Researcher: One residue stands out at this site: a phenylalanine in a proline-rich loop of our target, a bacterial inorganic diphosphatase, the enzyme that splits pyrophosphate into phosphate. Our binder is a 73-residue bundle of three helices. Here are the two sequences.

Target: MKSKTTSTPRKAPQNSSTLDVIIETPKGSRNKLKYEPENRKFKLSKIMPEGMMFPYDFGFVPSTKAEDGDPLDVLVLTDAPLFPGCLVECRLIGAIEAEQTQEGRTNRNDRLIAVAGPSLLYSEIENLQELNPQVLKQIEAFFVNYQGARGVEVEILGHSGPQKAHQLVNKASHKKEAA
Starting binder: GLEEEIEELLEQHREFQIEELGMSEALAEQIVQQFRQYYMQLIQSGGPEIARYLREEFQDALEAGQRYFRQNQ

The predicted pose of the binder on its target:
């Protein structure tokens, strides 16, 4: 019996930029875990209300620092939950543009959305507009409801594509090296 | 077999959470137990081939995470 052995699975073309994401909180978790860079430790940050859980993995982009001092957050679409502390190469597919208001102060807080590189379910998705609209609505509702339970009002302003999402990452990466 | 390989990987992850990520033993065990149930259910109901693929993805991501956190000591 001879089989064709020279067939190598073709990797998707490198038309989209990739970035590494450290997973903090797995899909389905009611425990929000957060990495504290100064302590180099994860801690239980919050417990979600009953019936509320992260719809997808949530983590941060290493070597970034936003204006508030924390690394940039990313929601990562995966086929299965990944574990806290795992590092996964992802493709940014865009950002949900939003503002958050707490105690009378309003700040922009765009939410980066990415696909895990090994994902089979999301392998063909290159931008937010390609998601099932109900999935996108559920992600938006999650952020609104999650922050609302904390007394933080979220207003969804729109969506941006992968190019703008990468611009957000690039800006935050430069500032980390200055420290 | 596959179930033993999954258990070894879950134990590696449990130790990583506690020893390097500073998580309590109770929280780490809760997380590991959730993933154990996920993989065992997948093997029994959906197919061990998918479980094997996901285990490899998990192992790659775990090892990459371990390298990142060691590099930033």
């Amino acid at each position: 019996m001879k089989s064709k052995t020279t067939s190598t699975p073709r990797k998707a073309p490198q038309n989209s930029s990739t970035l590494d994401v450290i997973i903090e909180t797995p899909k389905g978790s009611r425990n929000k875990l957060k990495y504290e860079p100064e302590n180099r430790k994860f801690k239980l940050s919050k417990i979600m209300p009953e019936g509320m859980m992260f719809p997808y993995d949530f983590g941060f982009v290493p070597s970034t620092k936003a204006e508030d001092g924390d690394p940039l957050d990313v929601l990562v679409l995966t086929d299965a939950p990944l574990f806290p502390g795992c590092l996964v190469e992802c493709r940014l597919i865009g950002a949900i543009e939003a503002e958050q208001t707490q105690e009378g102060r309003t700040n922009r807080n765009d939410r980066l959305i990415a696909v895990a590189g090994p994902s089979l379910l999301y392998s063909e998705i290159e931008n937010l507009q390609e998601l099932n609209p109900q999935v996108l609505k559920q992600i938006e509702a999650f952020f609104v409801n999650y922050q609302g339970a904390r007394g933080v009002e979220v207003e969804i302003l729109g969506h941006s594509g992968p190019q703008k999402a990468h611009q957000l990452v690039n800006k935050a990466s430069h500032k980390k090296e200055a420290a | 077999g596959l179930e033993e390989e999954i258990e070894e990987l879950l134990e590696q992850h449990r130790e990583f959470q506690i020893e390097e990520l500073g998580m309590s033993e109770a929280l780490a065990e809760q997380i590991v137990q959730q993933f154990r149930q996920y993989y065992m259910q997948l093997i029994q109901s959906g197919g061990p081939e998918i479980a094997r693929y996901l285990r490899e993805e998990f192992q790659d991501a775990l090892e990459a995470g371990q390298r990142y956190f060691r590099q930033n000591q």

What meets that phenylalanine in the starting design?

Modeller: It's the target's F83, and binder residues L10, H13, F35 and F58 all pack against it. Further along, binder F69 sits among the target's I22, Y35, F42 and G85, while binder L21 and A61 pair backbone to backbone with the target's F42 and L87. All of this is computed: the structures and the effects come from a prediction model, and no experiment has confirmed them.

Researcher: First step, then: Y68→F, on helix 3. The tyrosine packs against the target's I22, P62 and L87. What's the verdict?

Modeller: Neutral. Predicted binding is about unchanged, so the working design stays as it is. F68 keeps all three contacts. The two side chains differ only by a hydroxyl, which probably contributes little here.

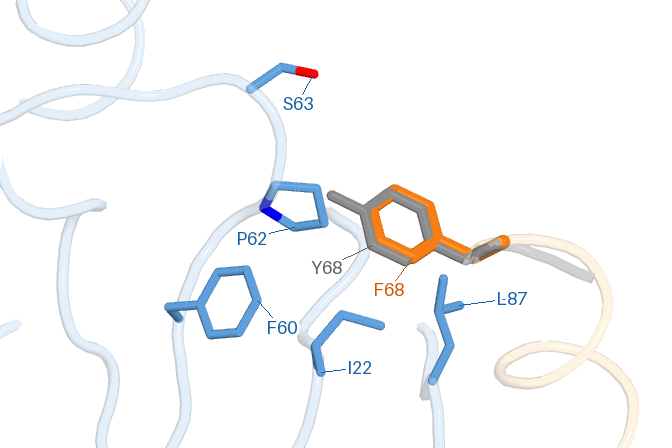
Y68→F near the target's I22, P62 and L87, with the old side chain in gray, the new one in orange and the target in blue. Only one of the repeated predictions is pictured each time, with dashes for its possible hydrogen bonds; the text follows the consensus of the predictions, so the two can differ.

Researcher: Next is G65→L, also on helix 3, where the glycine only grazes the target's G85, C86 and L87. Can I order it without worrying about losing binding?

Modeller: No, binding is predicted to drop sharply, and the working design stands. The model can't place L65 with any confidence. A likely reason is size: the helix runs close to the target here, leaving little room for a side chain.

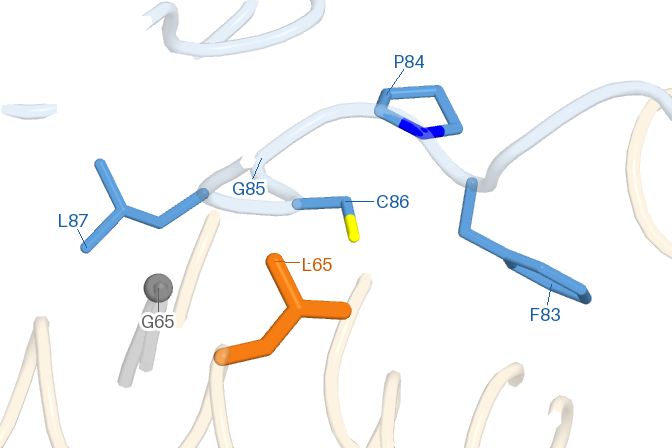
G65→L beside the target's G85, C86 and L87.

Researcher: Same glycine, same light contacts, but G65→P. Does this variant bind the target more or less avidly than the working design?

Modeller: Much less avidly, by prediction, so it isn't kept. Proline's position is just as uncertain as leucine's was. It too is bulkier than glycine, which fits the same idea of a tight spot.

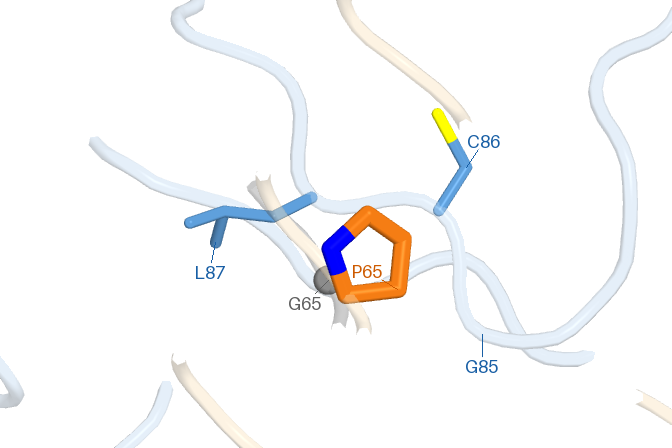
G65→P beside the target's G85, C86 and L87.

Researcher: This step pairs two mutations. F16→I is on helix 1, where the phenylalanine packs on the target's G85; E57→R is on helix 3, where the glutamate packs on P118. Is the pair something I'd regret ordering, binding-wise?

Modeller: Not really; predicted binding is about the same, and the working design doesn't change. I16 loses steady contact with the target, while R57 still packs on P118. Elsewhere, binder Q30 gains a hydrogen bond to the target's N31, but binder F58 lets go of F83 and C86. With two mutations at once, I can't say what either does alone.

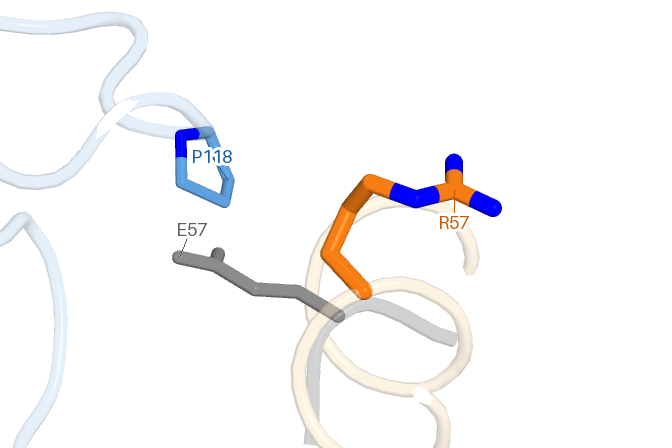
E57→R beside the target's P118.

Researcher: Q17→F, on helix 1. The glutamine just brushes the target's P84. What's the binding outcome?

Modeller: A reduction, by prediction, so the working design holds. That's despite F17 packing on both F83 and P84. Binder H13 loses its hydrogen bond to the backbone of P84, and binder F58 loses C86. The contacts alone don't settle why it's worse.

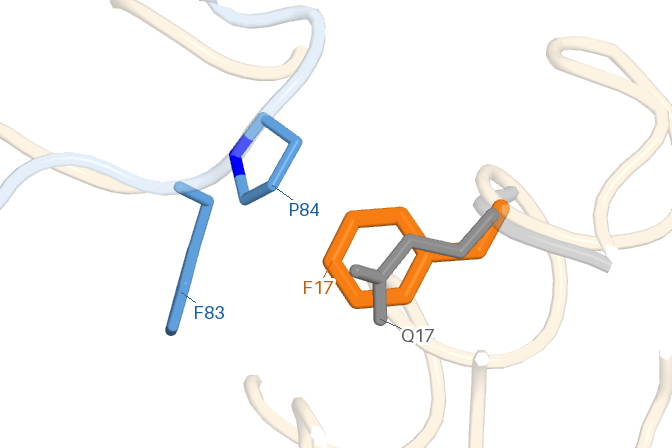
Q17→F beside the target's F83 and P84.

Researcher: Now A61→R, on helix 3. The alanine packs on the target's C86 and shares that backbone pairing with L87. What's the verdict?

Modeller: Unfavourable, with much weaker predicted binding, so it's dropped. R61 reaches F83, C86 and V88, but the pairing with L87 is gone. The long side chain is probably too big for a spot that alanine fits closely.

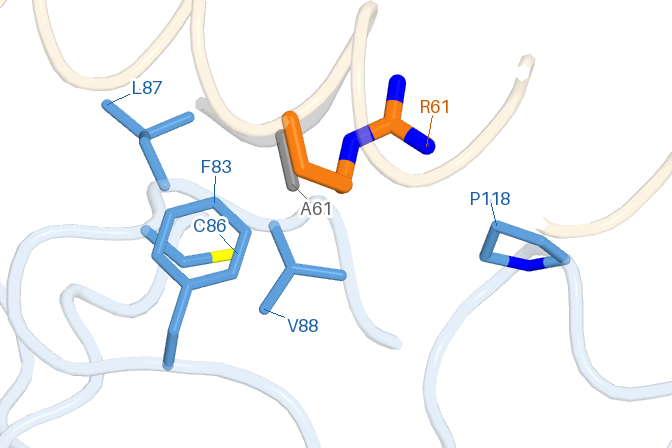
A61→R near the target's F83, C86, L87 and V88.

Researcher: L27→Q, on helix 2, where the leucine lightly touches the target's N31, L33 and L44. Can I order that without worrying about losing binding?

Modeller: Yes, predicted binding should hold roughly steady, though with no gain to carry forward. Q27 still grazes L33 and L44. So little rests on this side chain that swapping greasy for polar probably costs little.

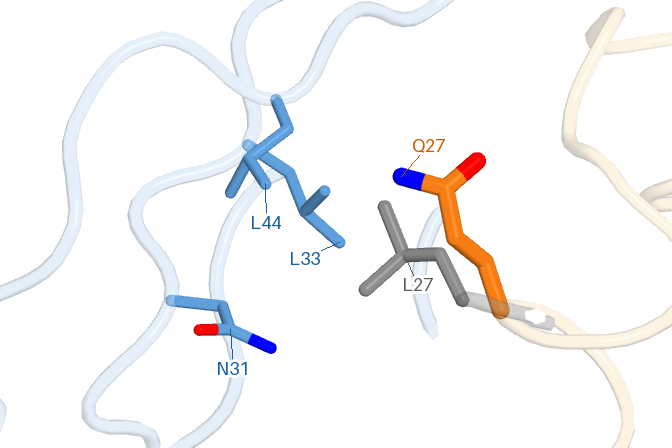
L27→Q near the target's N31, L33 and L44.

Researcher: Another pair: Y53→Q with G65→L, both on helix 3. Y53 hydrogen-bonds to the backbone of the target's P118 and packs on L120; G65 has the light contacts we've covered. Does this variant bind more or less avidly than the working design?

Modeller: Far less avidly, by prediction, and the working design remains. Neither new side chain is placed with confidence. G65→L was about as damaging alone, so this step says little about Y53→Q.

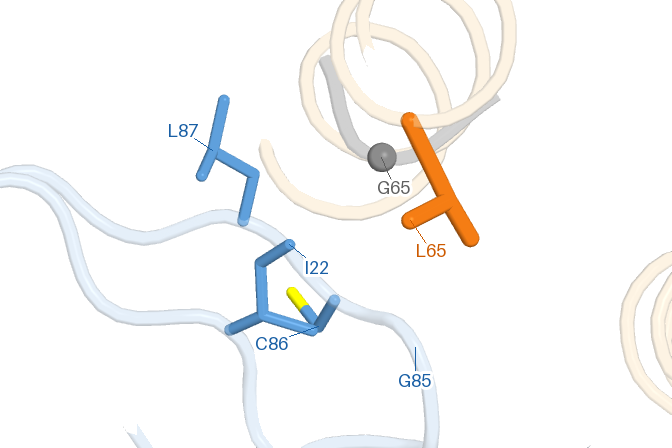
G65→L, from the pair with Y53→Q, near the target's I22, G85, C86 and L87.

Researcher: Back to position 68 with Y68→L. The tyrosine still packs on the target's I22, P62 and L87. Is this something I'd regret ordering, binding-wise?

Modeller: Probably; predicted binding gets worse, so tyrosine stays. L68 keeps I22 but loses P62 and L87. Phenylalanine held all three, so the flat aromatic ring is probably what counts here.

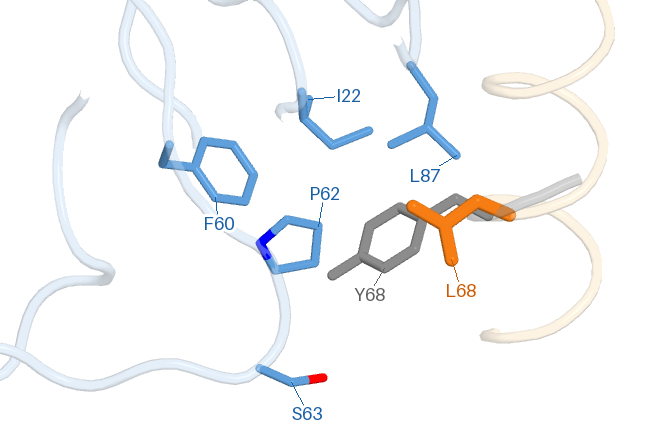
Y68→L near the target's I22, P62 and L87.

Researcher: F16→K, on helix 1, in place of the phenylalanine that packs on the target's G85. What's the binding outcome?

Modeller: A predicted reduction, so F16 stays. K16 makes no steady contact with the target. I16 made none either, yet its pair with E57→R came out even, so lost contact may not be the whole story. Lysine's charge, poorly suited to a greasy interface, is a plausible cause.

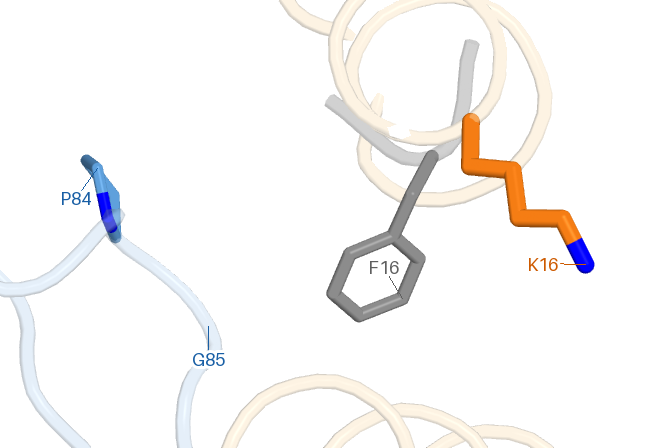
F16→K near the target's P84 and G85.

Researcher: Two on helix 3: I50→E, where the isoleucine has no steady target contact, and E57→M, where the glutamate packs on the target's P118. What's the verdict?

Modeller: Favourable: predicted binding improves, and both mutations enter the working design. E50 still touches nothing on the target, and M57 still packs on P118. Methionine may suit that proline better than a charged side chain does, but the two changes came together, so the credit can't be assigned.

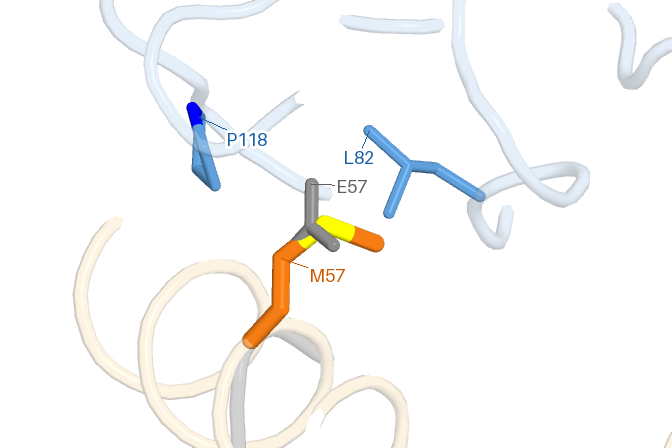
E57→M near the target's L82 and P118.

Researcher: On that new working design, Q17→H. The glutamine still only brushes the target's P84. Can I order it without worrying about losing binding?

Modeller: Yes, predicted binding should stay about level, and Q17 is kept. H17 packs on F83 and hydrogen-bonds to the backbone of P84, while H13 gives up its own bond there. One hydrogen bond seems to replace the other.

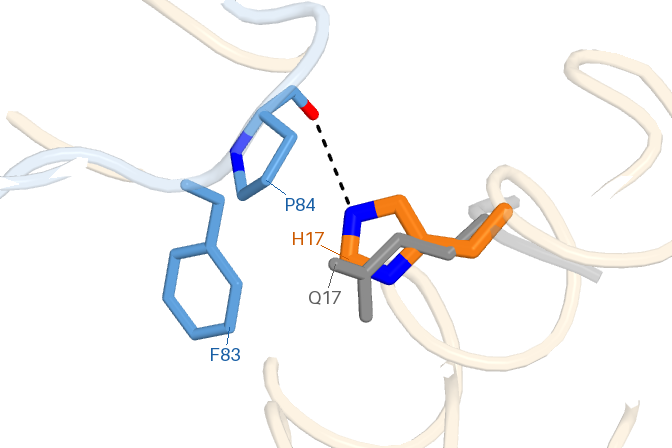
Q17→H beside the target's F83 and P84.

Researcher: Q73→H, at the binder's tail end. The glutamine packs on the target's R40 and hydrogen-bonds to it. Does this variant bind more or less avidly than the working design?

Modeller: About equally avidly, by prediction, so nothing changes. H73 still packs on R40, with the hydrogen bond now coming from the binder's backbone. That probably leaves the side chain's identity mattering little.

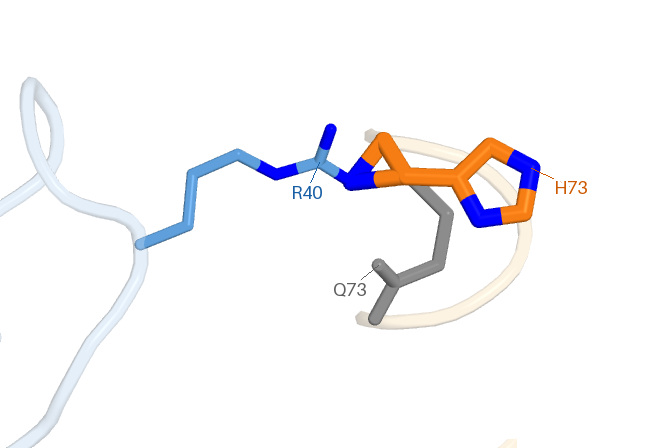
Q73→H beside the target's R40.

Researcher: H13→A, on helix 1. The histidine packs on the target's F83 and hydrogen-bonds to the backbone of P84. Is this something I'd regret ordering, binding-wise?

Modeller: No, it's predicted to improve binding, and it joins the working design. The hydrogen bond is lost, but A13 still packs on F83. Binder Q17 now packs there too, and binder L62 reaches C86. The smaller side chain may let its neighbours settle closer.

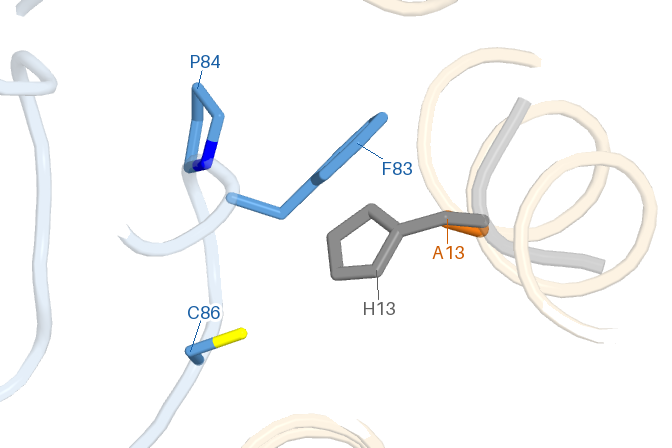
H13→A near the target's F83, P84 and C86.

Researcher: A pair next: A13→P, on helix 1, where the new alanine packs on the target's F83, and I31→S, on helix 2, where the isoleucine packs on F83 and P84. What's the binding outcome?

Modeller: No meaningful shift in the prediction, so the working design stands. P13 keeps F83; S31 keeps only P84. Binder Q17 trades its packing on F83 for a hydrogen bond to the backbone of P84. Gains and losses may offset each other, but the pair can't be separated.

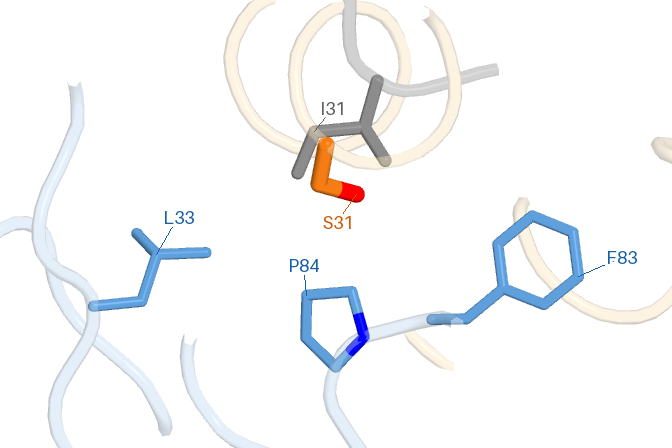
I31→S near the target's L33, F83 and P84.

Researcher: L54→I, on helix 3, where the leucine packs on the target's A80, together with Q73→N, where the glutamine's backbone hydrogen-bonds to R40. What's the verdict?

Modeller: Neutral. Predicted binding is about unchanged, and neither is carried forward. I54 still packs on A80, and N73 still hydrogen-bonds to R40. Both swaps keep size and polarity similar, which probably explains the level result.

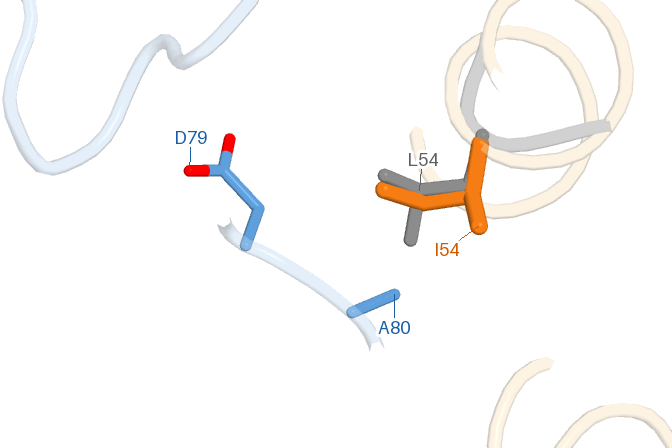
L54→I near the target's D79 and A80.

Researcher: A13→F, from the alanine that packs on the target's F83, with A61→M, from the alanine that packs on C86 and pairs with L87. Can I order these without worrying about losing binding?

Modeller: No, binding is predicted to drop heavily, and both alanines stay. F13 still packs on F83, and M61 spreads over L82, F83, C86 and V88, but the pairing with L87 is lost again. Extra bulk is the likely problem, though the pair doesn't show which residue does more harm.

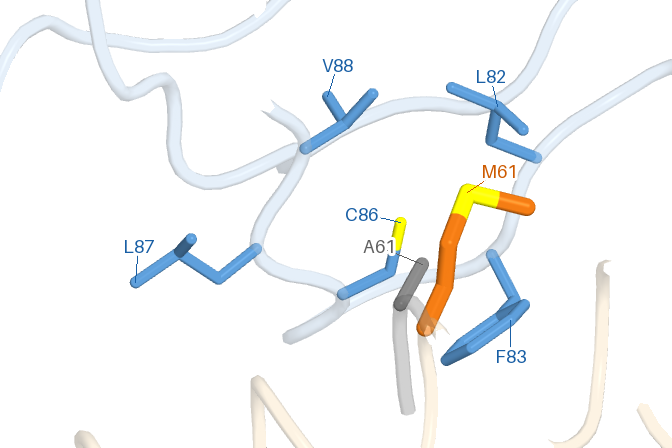
A61→M near the target's L82, F83, C86, L87 and V88.

Researcher: F58→N, on helix 3, where the phenylalanine packs on the target's F83 and C86. Does this variant bind more or less avidly than the working design?

Modeller: More avidly, by prediction, so it becomes the working design. N58 gives up C86 but hydrogen-bonds to the backbone of P81 and F83, and it packs on L82 and F83. A polar side chain can satisfy loop backbone in a way phenylalanine can't, which is the likely gain.

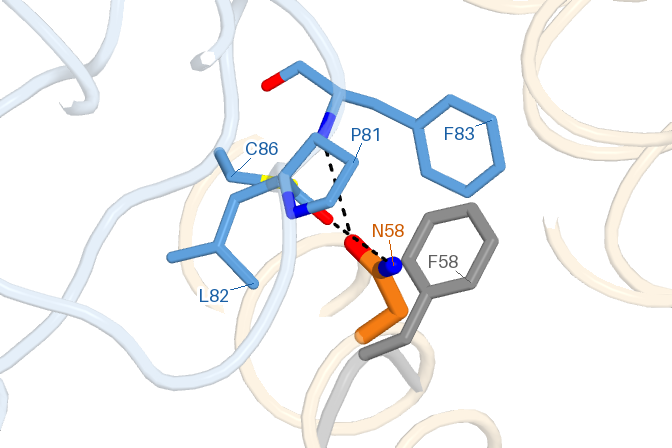
F58→N near the target's P81, L82, F83 and C86.

Researcher: Where does that leave us?

Modeller: With that last variant as the best of all. It carries H13→A, I50→E, E57→M and F58→N, and its predicted binding is far better than the starting design's.

Final binder: GLEEEIEELLEQAREFQIEELGMSEALAEQIVQQFRQYYMQLIQSGGPEEARYLREMNQDALEAGQRYFRQNQ

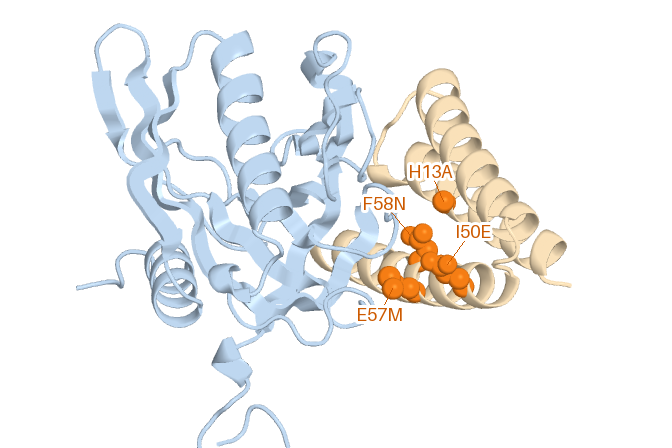
The whole final complex, with the target in pale blue, the binder in pale orange and the changed side chains as orange spheres.

Researcher: So what does this target want from a binder?

Modeller: The predictions favor a close-fitting helix 3. Keep glycine at 65, since leucine and proline both cost heavily, and alanine at 61, where arginine was very costly and methionine was too, though alongside A13→F. Position 68 wants an aromatic ring, with or without the hydroxyl. Position 58 favors asparagine, which can hydrogen-bond to the backbone of the loop around the target's F83. Methionine at 57 looks promising against P118, but it arrived with I50→E.

On helix 1, favor a small residue at 13, facing F83. Keep 16 free of positive charge, and don't fill 17 with phenylalanine; glutamine or histidine does equally well there. Positions 27 and 73 look forgiving, and 54 probably is too. Binder F35, F69 and L21 hold much of the remaining contact, but they were never varied, so their importance is only presumed.

Above all, avoid judging a mutation by how much it touches. Several bulky side chains gained contacts here and were still predicted to bind worse.